# Shaping a minibinder against an Oligoflexus thioredoxin

An arginine on a surface loop is the landmark of this site on a thioredoxin family protein from Oligoflexus. Around it lie exposed backbone, a short helix, some acidic side chains and the cysteine motif typical of the family. All structures and binding outcomes described here were computed, and none was measured in a laboratory.

Target sequence: MNEIQGSEAFQSKIIATGGSFLLDFWGPSCAPCIDLNRALEALENDYHGKLTFVKINADEEIDIATQYGIRGLPTLILIHKGKIVDRWIGVMAMATLKAKLDKALGALM

Starting binder, 64 residues: SREEKKEKYRRMYDYYYDLYQRRLRGEKIAGNESDATIEARIRNKQLAKRIADKLMERYKKEFL

The two are predicted to dock like this:
Amino acid sequence: MNEIQGSEAFQSKIIATGGSFLLDFWGPSCAPCIDLNRALEALENDYHGKLTFVKINADEEIDIATQYGIRGLPTLILIHKGKIVDRWIGVMAMATLKAKLDKALGALM
Amino acid sequence: SREEKKEKYRRMYDYYYDLYQRRLRGEKIAGNESDATIEARIRNKQLAKRIADKLMERYKKEFL
């Protein structure tokens, strides 16, 4: 899973591409964030060609974190064509996450 | 513009500092399921403080 560092990379790789992205806002002192990152890495191939997973360190990337109003960790944000489609805050079971992703992707088609 | 950026930093600082203060008081933040446990509340309180501190630090460097 790729990590985005800096507002320039965020703009060029995520916002300007017109694609679909799952933004994973995490922090090094957030234990459930680390577990979620591992789960997302395992899940990533199931969404190849449909949804690109990227992680963003909310403690380092404050411009991006504030732009998206990050108020708790972990936070997942679904982006399509540079716009927020959905937001999920907090810990959730993997089956719940997959159901939310599949529902959200189905709505984009 | 420089003035729009200055105002944006001020608003963002106020938002995150208020969030930090509310969490410090033990206030439940509406719509934030990540605050479900005491550990999560402490983590999210510290996140709000770190973001506010970095916004203030940036504001001082850029506008003062």

The binder began as two helices joined by a loop. Its first helix lay against target T66, I70 and the arginine, R71. Its second ran from target C30 and P32, past G72 and L73, to D59, I62 and D63. Each variant was built on and compared with the template, meaning the best design up to that point.

## R58→F

With R58→F, the binder was predicted to hold the target less avidly. In the second helix, R58 had rested on target I62 and formed a salt bridge with D63. Phenylalanine made no lasting contact. Binder Y9 found a hydrogen bond to D63 and S34 reached target I89, but these apparently did not make up for the arginine.

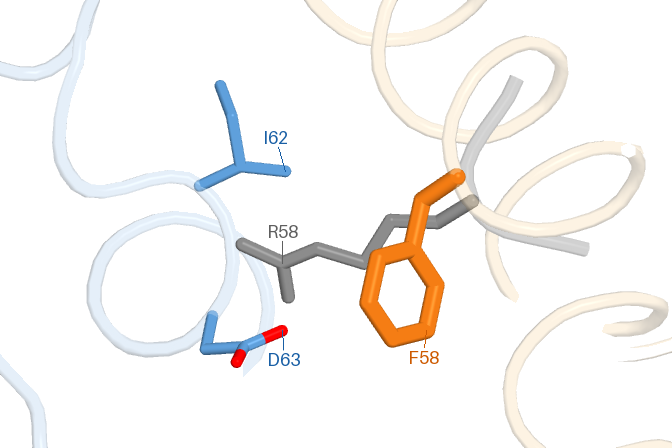
R58→F beside target I62 and D63, with the old side chain gray, the new one orange and the target's residues blue. In every panel, a dashed line is a polar contact in that particular model; the text counts only contacts that most of the models share.

## N32→S, L47→I and L55→F

Modelled binding dropped with N32→S, L47→I and L55→F. In the second helix, I47 kept leucine's contact with target L73 but lost G72, while F55 met target I62 and T66 just as leucine had. Binder position 32, in the loop, was marginal in both forms. Thinner packing at 47 may have contributed, though the changes could not be separated.

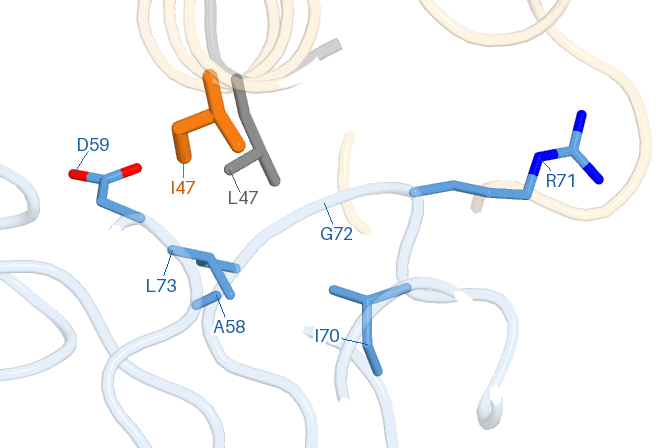
L47→I beside target A58, D59 and I70 through L73.

## Y16→S, S34→H and R50→H

Together, Y16→S, S34→H and R50→H were predicted to be very detrimental, and no reliable pose emerged. Y16, in the first helix, had covered target T66 and I70 and hydrogen-bonded to the I70 backbone. R50, in the second, had paired with target D59, whereas loop residue S34 had only grazed the surface. Serine is short and histidine mostly uncharged, so two anchors may have gone at once.

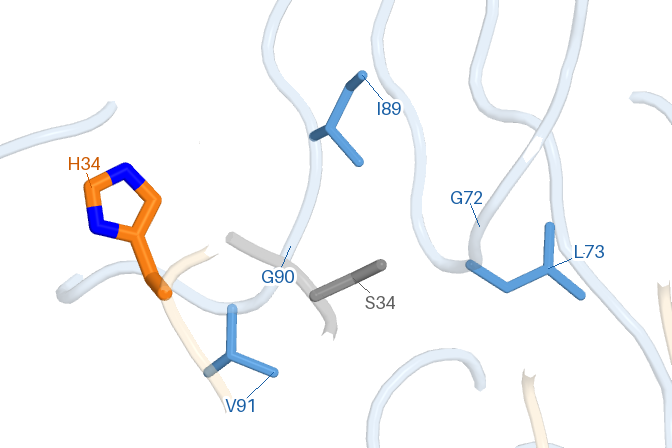
S34→H, laid onto the earlier design's pose, near target G72, L73 and I89 through V91.

## N44→L, L55→I and R58→M

Computed binding went down sharply with N44→L, L55→I and R58→M, again leaving no trustworthy pose. All three lay in the second helix. N44 had sat on target G72 and hydrogen-bonded to the L73 backbone, L55 had touched target I62 and T66, and R58 had paired with D63. Hydrocarbon and sulfur could not reproduce those polar links, a plausible cause of the decline.

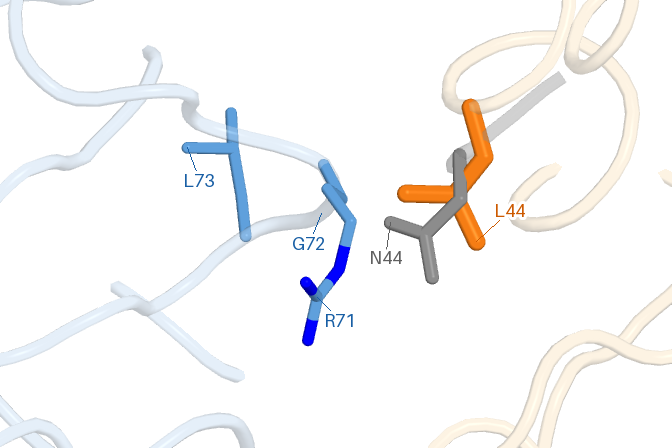
N44→L beside target R71, G72 and L73.

## L47→F

Predicted affinity improved with L47→F. Leucine had reached only target G72 and L73, while phenylalanine also met A58, I70 and R71. Binder I51 settled against target I62 as well. Glycine leaves the backbone open to a flat ring, which probably filled this spot better. The variant became the template.

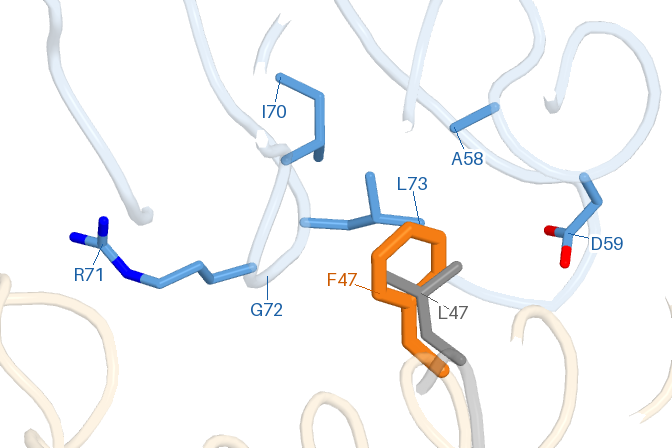
L47→F among target A58, D59 and I70 through L73.

## K61→A

When K61→A was modelled, the complex was essentially unaffected. Neither side chain held on to the target from this position near the end of the second helix, so the template kept its lysine.

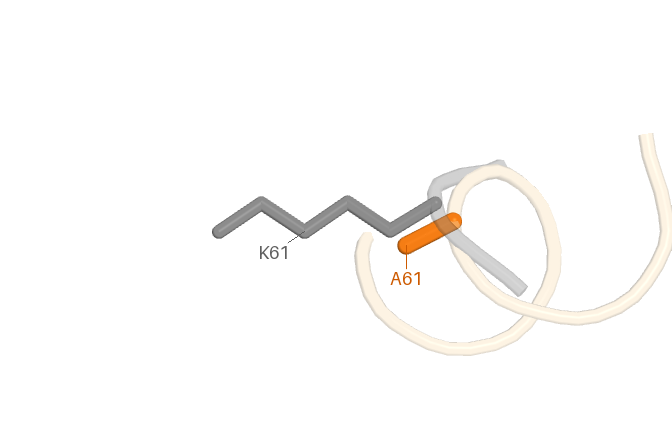
K61→A, with no target residue close enough to be drawn.

## E33→P

With E33→P, the binder was expected to bind much as before. Glutamate and proline both merely brushed target I89 from the loop. The loop evidently tolerated proline's restricted backbone, but the change was not adopted here.

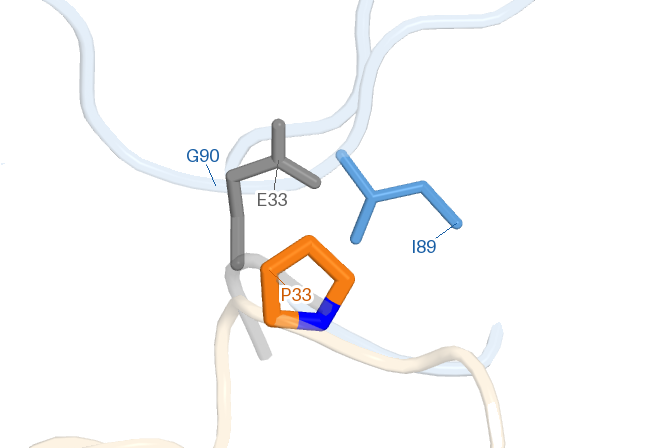
E33→P near target I89 and G90.

## A30→P, A40→G and I51→M

Binding fell steeply in the model with A30→P, A40→G and I51→M. In the loop, proline lost the backbone hydrogen bond from A30 to target R71. In the second helix, position 40 stayed off the target and M51 touched target I62 as isoleucine had. Binder R43 also lost a hydrogen bond to the target L73 backbone, although Y15 gained one to target G69. Glycine can loosen a helix, but no single culprit could be identified.

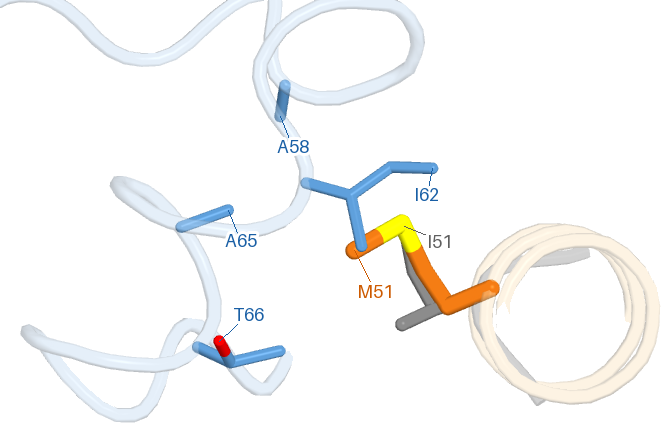
I51→M near target A58, I62, A65 and T66.

## Y16→F, R50→K and R58→E

The combination of Y16→F, R50→K and R58→E was predicted to be about neutral. F16 gave up its hold on target I70, including the hydrogen bond, but lay against I62 and T66. K50 preserved the salt bridge to target D59 and added a hydrogen bond to S29. E58 left the interface, and binder K8 paired with target D63 instead. That replacement may explain why losing R58 was tolerated here, unlike with phenylalanine. The template was retained.

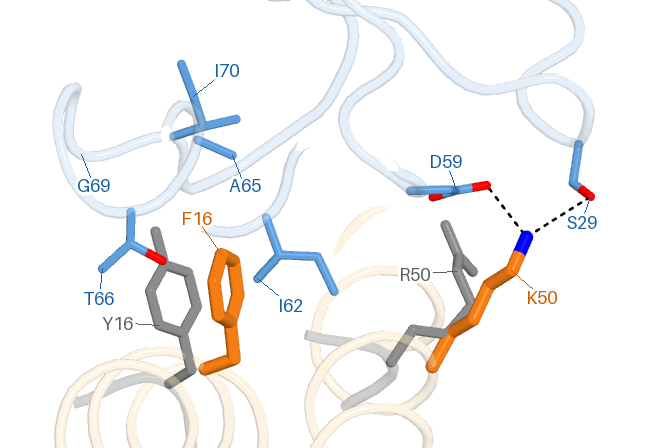
Y16→F and R50→K with target S29, D59, I62, T66 and I70.

## M12→L, N32→D and E33→P

Computed binding went up with M12→L, N32→D and E33→P. In the first helix, L12 rested on target T66 as methionine had. In the loop, D32 formed a salt bridge with target R71, where asparagine had had no stable partner, and P33 now lay against target I89. Since proline alone had been neutral, the new charge pair was an attractive explanation, though it was not tested separately. All three changes entered the template.

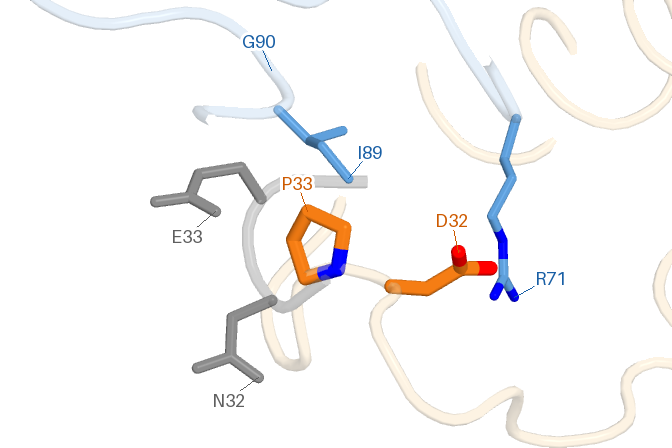
E33→P and N32→D with target R71, I89 and G90.

## I42→L, R43→Q and I51→M

Predicted affinity was compromised by I42→L, R43→Q and I51→M, all in the second helix. R43 had lain across target C30 and P32 and hydrogen-bonded to the L73 backbone, but glutamine kept only P32. M51 reached target I62, which isoleucine scarcely touched in this template, and position 42 remained away from the target. The lost arginine contacts were one possible cause.

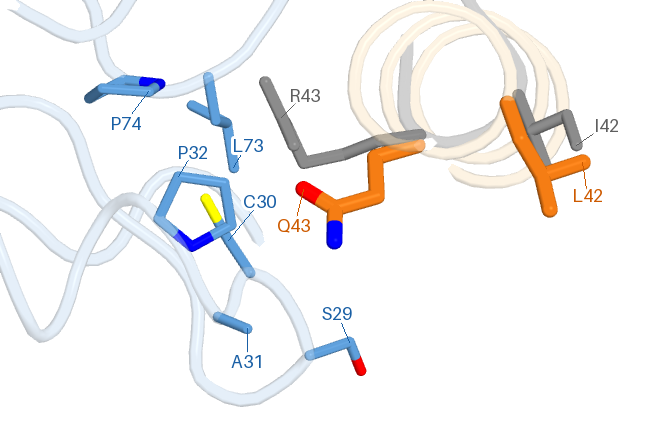
R43→Q and I42→L, shown with target C30, P32, L73 and P74.

## Y16→T

When Y16→T was modelled, the complex was strongly destabilized. Threonine kept neither the packing on target T66 nor the hydrogen bond to the I70 backbone. Because phenylalanine had been tolerated in combination without that bond, the missing ring probably mattered more than the missing hydrogen bond.

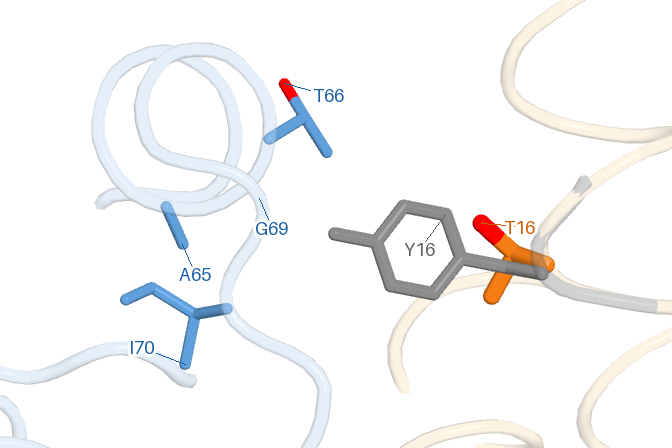
Y16→T near target A65, T66, G69 and I70.

## I42→L

With I42→L alone, the binder was predicted to bind about as well as the template, which stayed in place. Neither isomer engaged the target. This pointed to R43→Q, I51→M or both as the source of the earlier loss.

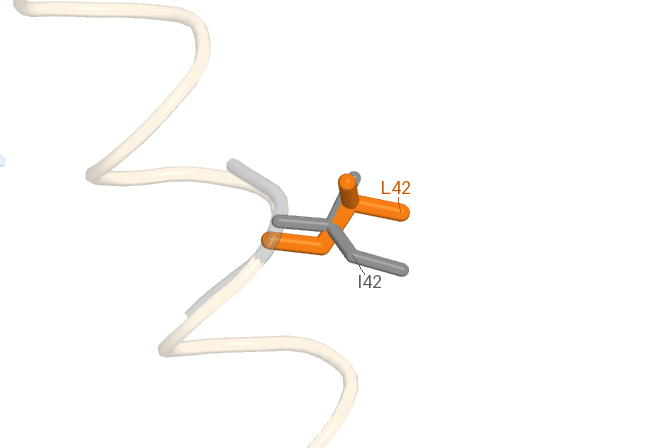
I42→L, with no target residue near enough to appear.

## A30→P

Modelled binding held steady with A30→P, and the change was not kept. Proline again lost the backbone hydrogen bond to target R71, so that bond appeared dispensable, at least in a template where binder D32 also held the arginine.

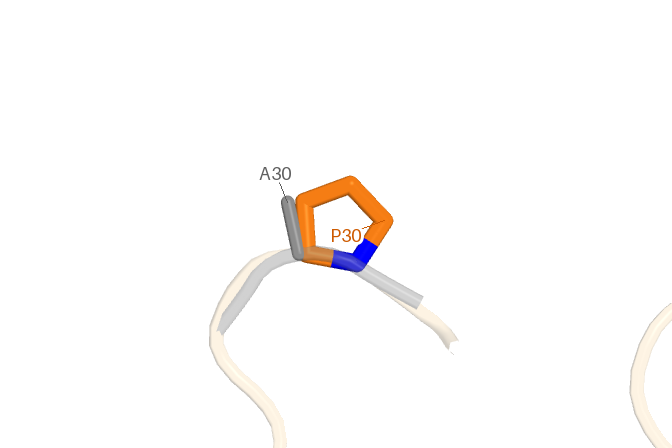
A30→P, with no target residue within drawing distance.

## R43→W

R43→W was predicted to be highly detrimental. Tryptophan touched target S29 and C30 but lost P32 and the hydrogen bond to the L73 backbone. The rigid indole was presumably a poor substitute for a flexible chain that could both pack and reach a backbone partner.

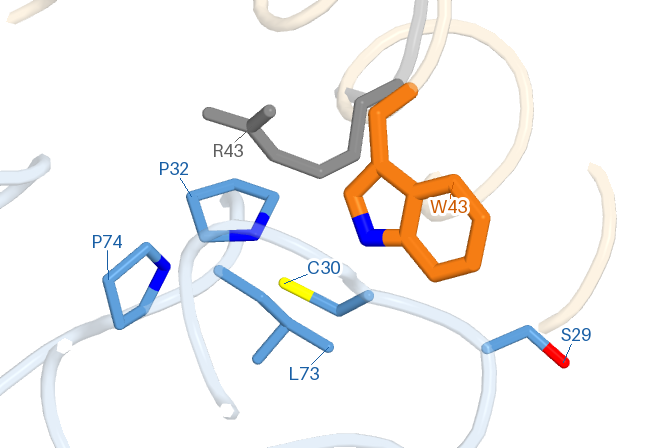
R43→W beside target S29, C30, P32, L73 and P74.

## R43→Q, I51→M and K61→A

Computed binding went down with R43→Q, I51→M and K61→A. This time Q43 preserved the contacts with target C30, P32 and the L73 backbone, M51 touched target I62, and A61 stayed clear. The contacts therefore did not explain the loss. As K61→A had been neutral earlier, suspicion again fell on the other two changes.

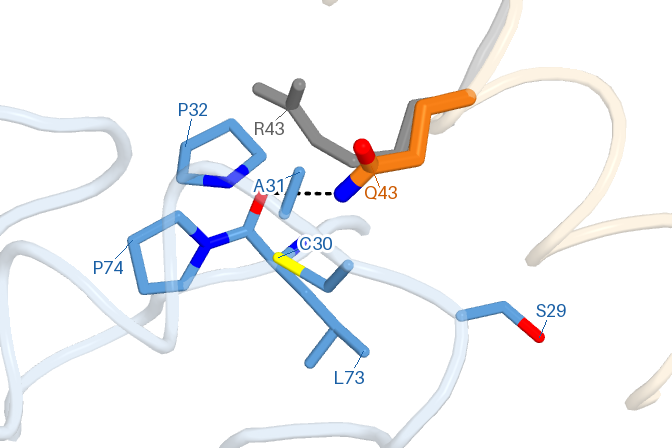
R43→Q beside target C30, P32, L73 and P74.

## L12→T, R43→Y and F47→R

Predicted affinity was severely compromised by L12→T, R43→Y and F47→R, and the pose shifted. T12 only skimmed target T66. Y43 lost target P32 and the L73 backbone bond, while R47 abandoned target I70 through G72, and both made polar links to D59 instead. Binder Y16 also lost its bond to target I70. The new interactions apparently could not replace the original fit along the target loop.

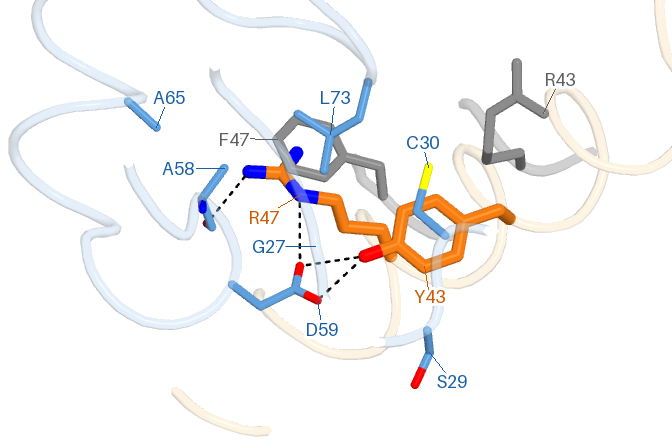
F47→R and R43→Y with target S29, C30, A58, D59 and L73.

## Y16→H

When Y16→H was modelled, the complex was destabilized. Histidine made only glancing contact with target T66 and I70, losing the packing and the hydrogen bond. Its smaller, more polar ring probably covered this patch less well than tyrosine or phenylalanine.

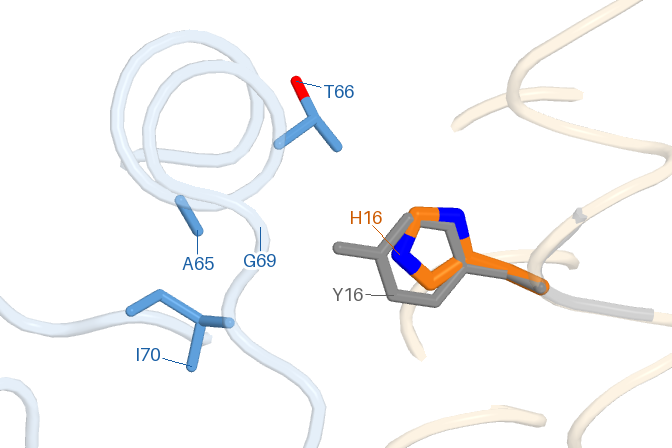
Y16→H near target A65, T66, G69 and I70.

## The final design

The best design carried M12→L, N32→D, E33→P and L47→F. It was predicted to bind far better than the starting binder, with a confidently modelled interface.

Final sequence: SREEKKEKYRRLYDYYYDLYQRRLRGEKIAGDPSDATIEARIRNKQFAKRIADKLMERYKKEFL

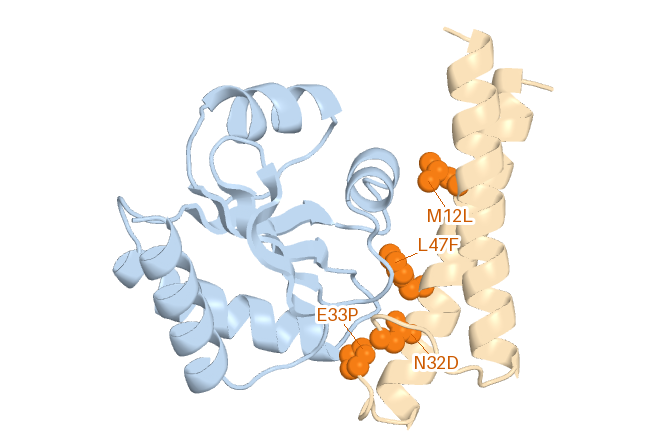
The final complex, with the target pale blue, the binder pale orange and the side chains that differ from the start as orange spheres.

## What this target wants

The predictions favored large aromatic side chains at two binder positions: phenylalanine at 47, against target A58 and I70 through L73, and tyrosine, or perhaps phenylalanine, at 16, over target T66. They also favored arginine at 43, across target C30 and P32. Aspartate at binder 32, facing target R71, was favored in company with L12 and P33.

The best model kept binder N44 and R23 hydrogen-bonded to the target backbone at L73 and R71, with L19 and L55 supplying nonpolar packing. Positive partners for the target's acids also seemed useful: arginine or lysine at binder 50 for D59, and R58 or a stand-in such as K8 for D63.

The predictions argued against small or polar replacements at binder 16, bulky aromatics at 43 and removing several polar anchors together. Methionine at 51 appeared only in variants predicted to bind worse, though never alone. Binder positions 30, 42 and 61 accepted the single changes tried, without predicted gain.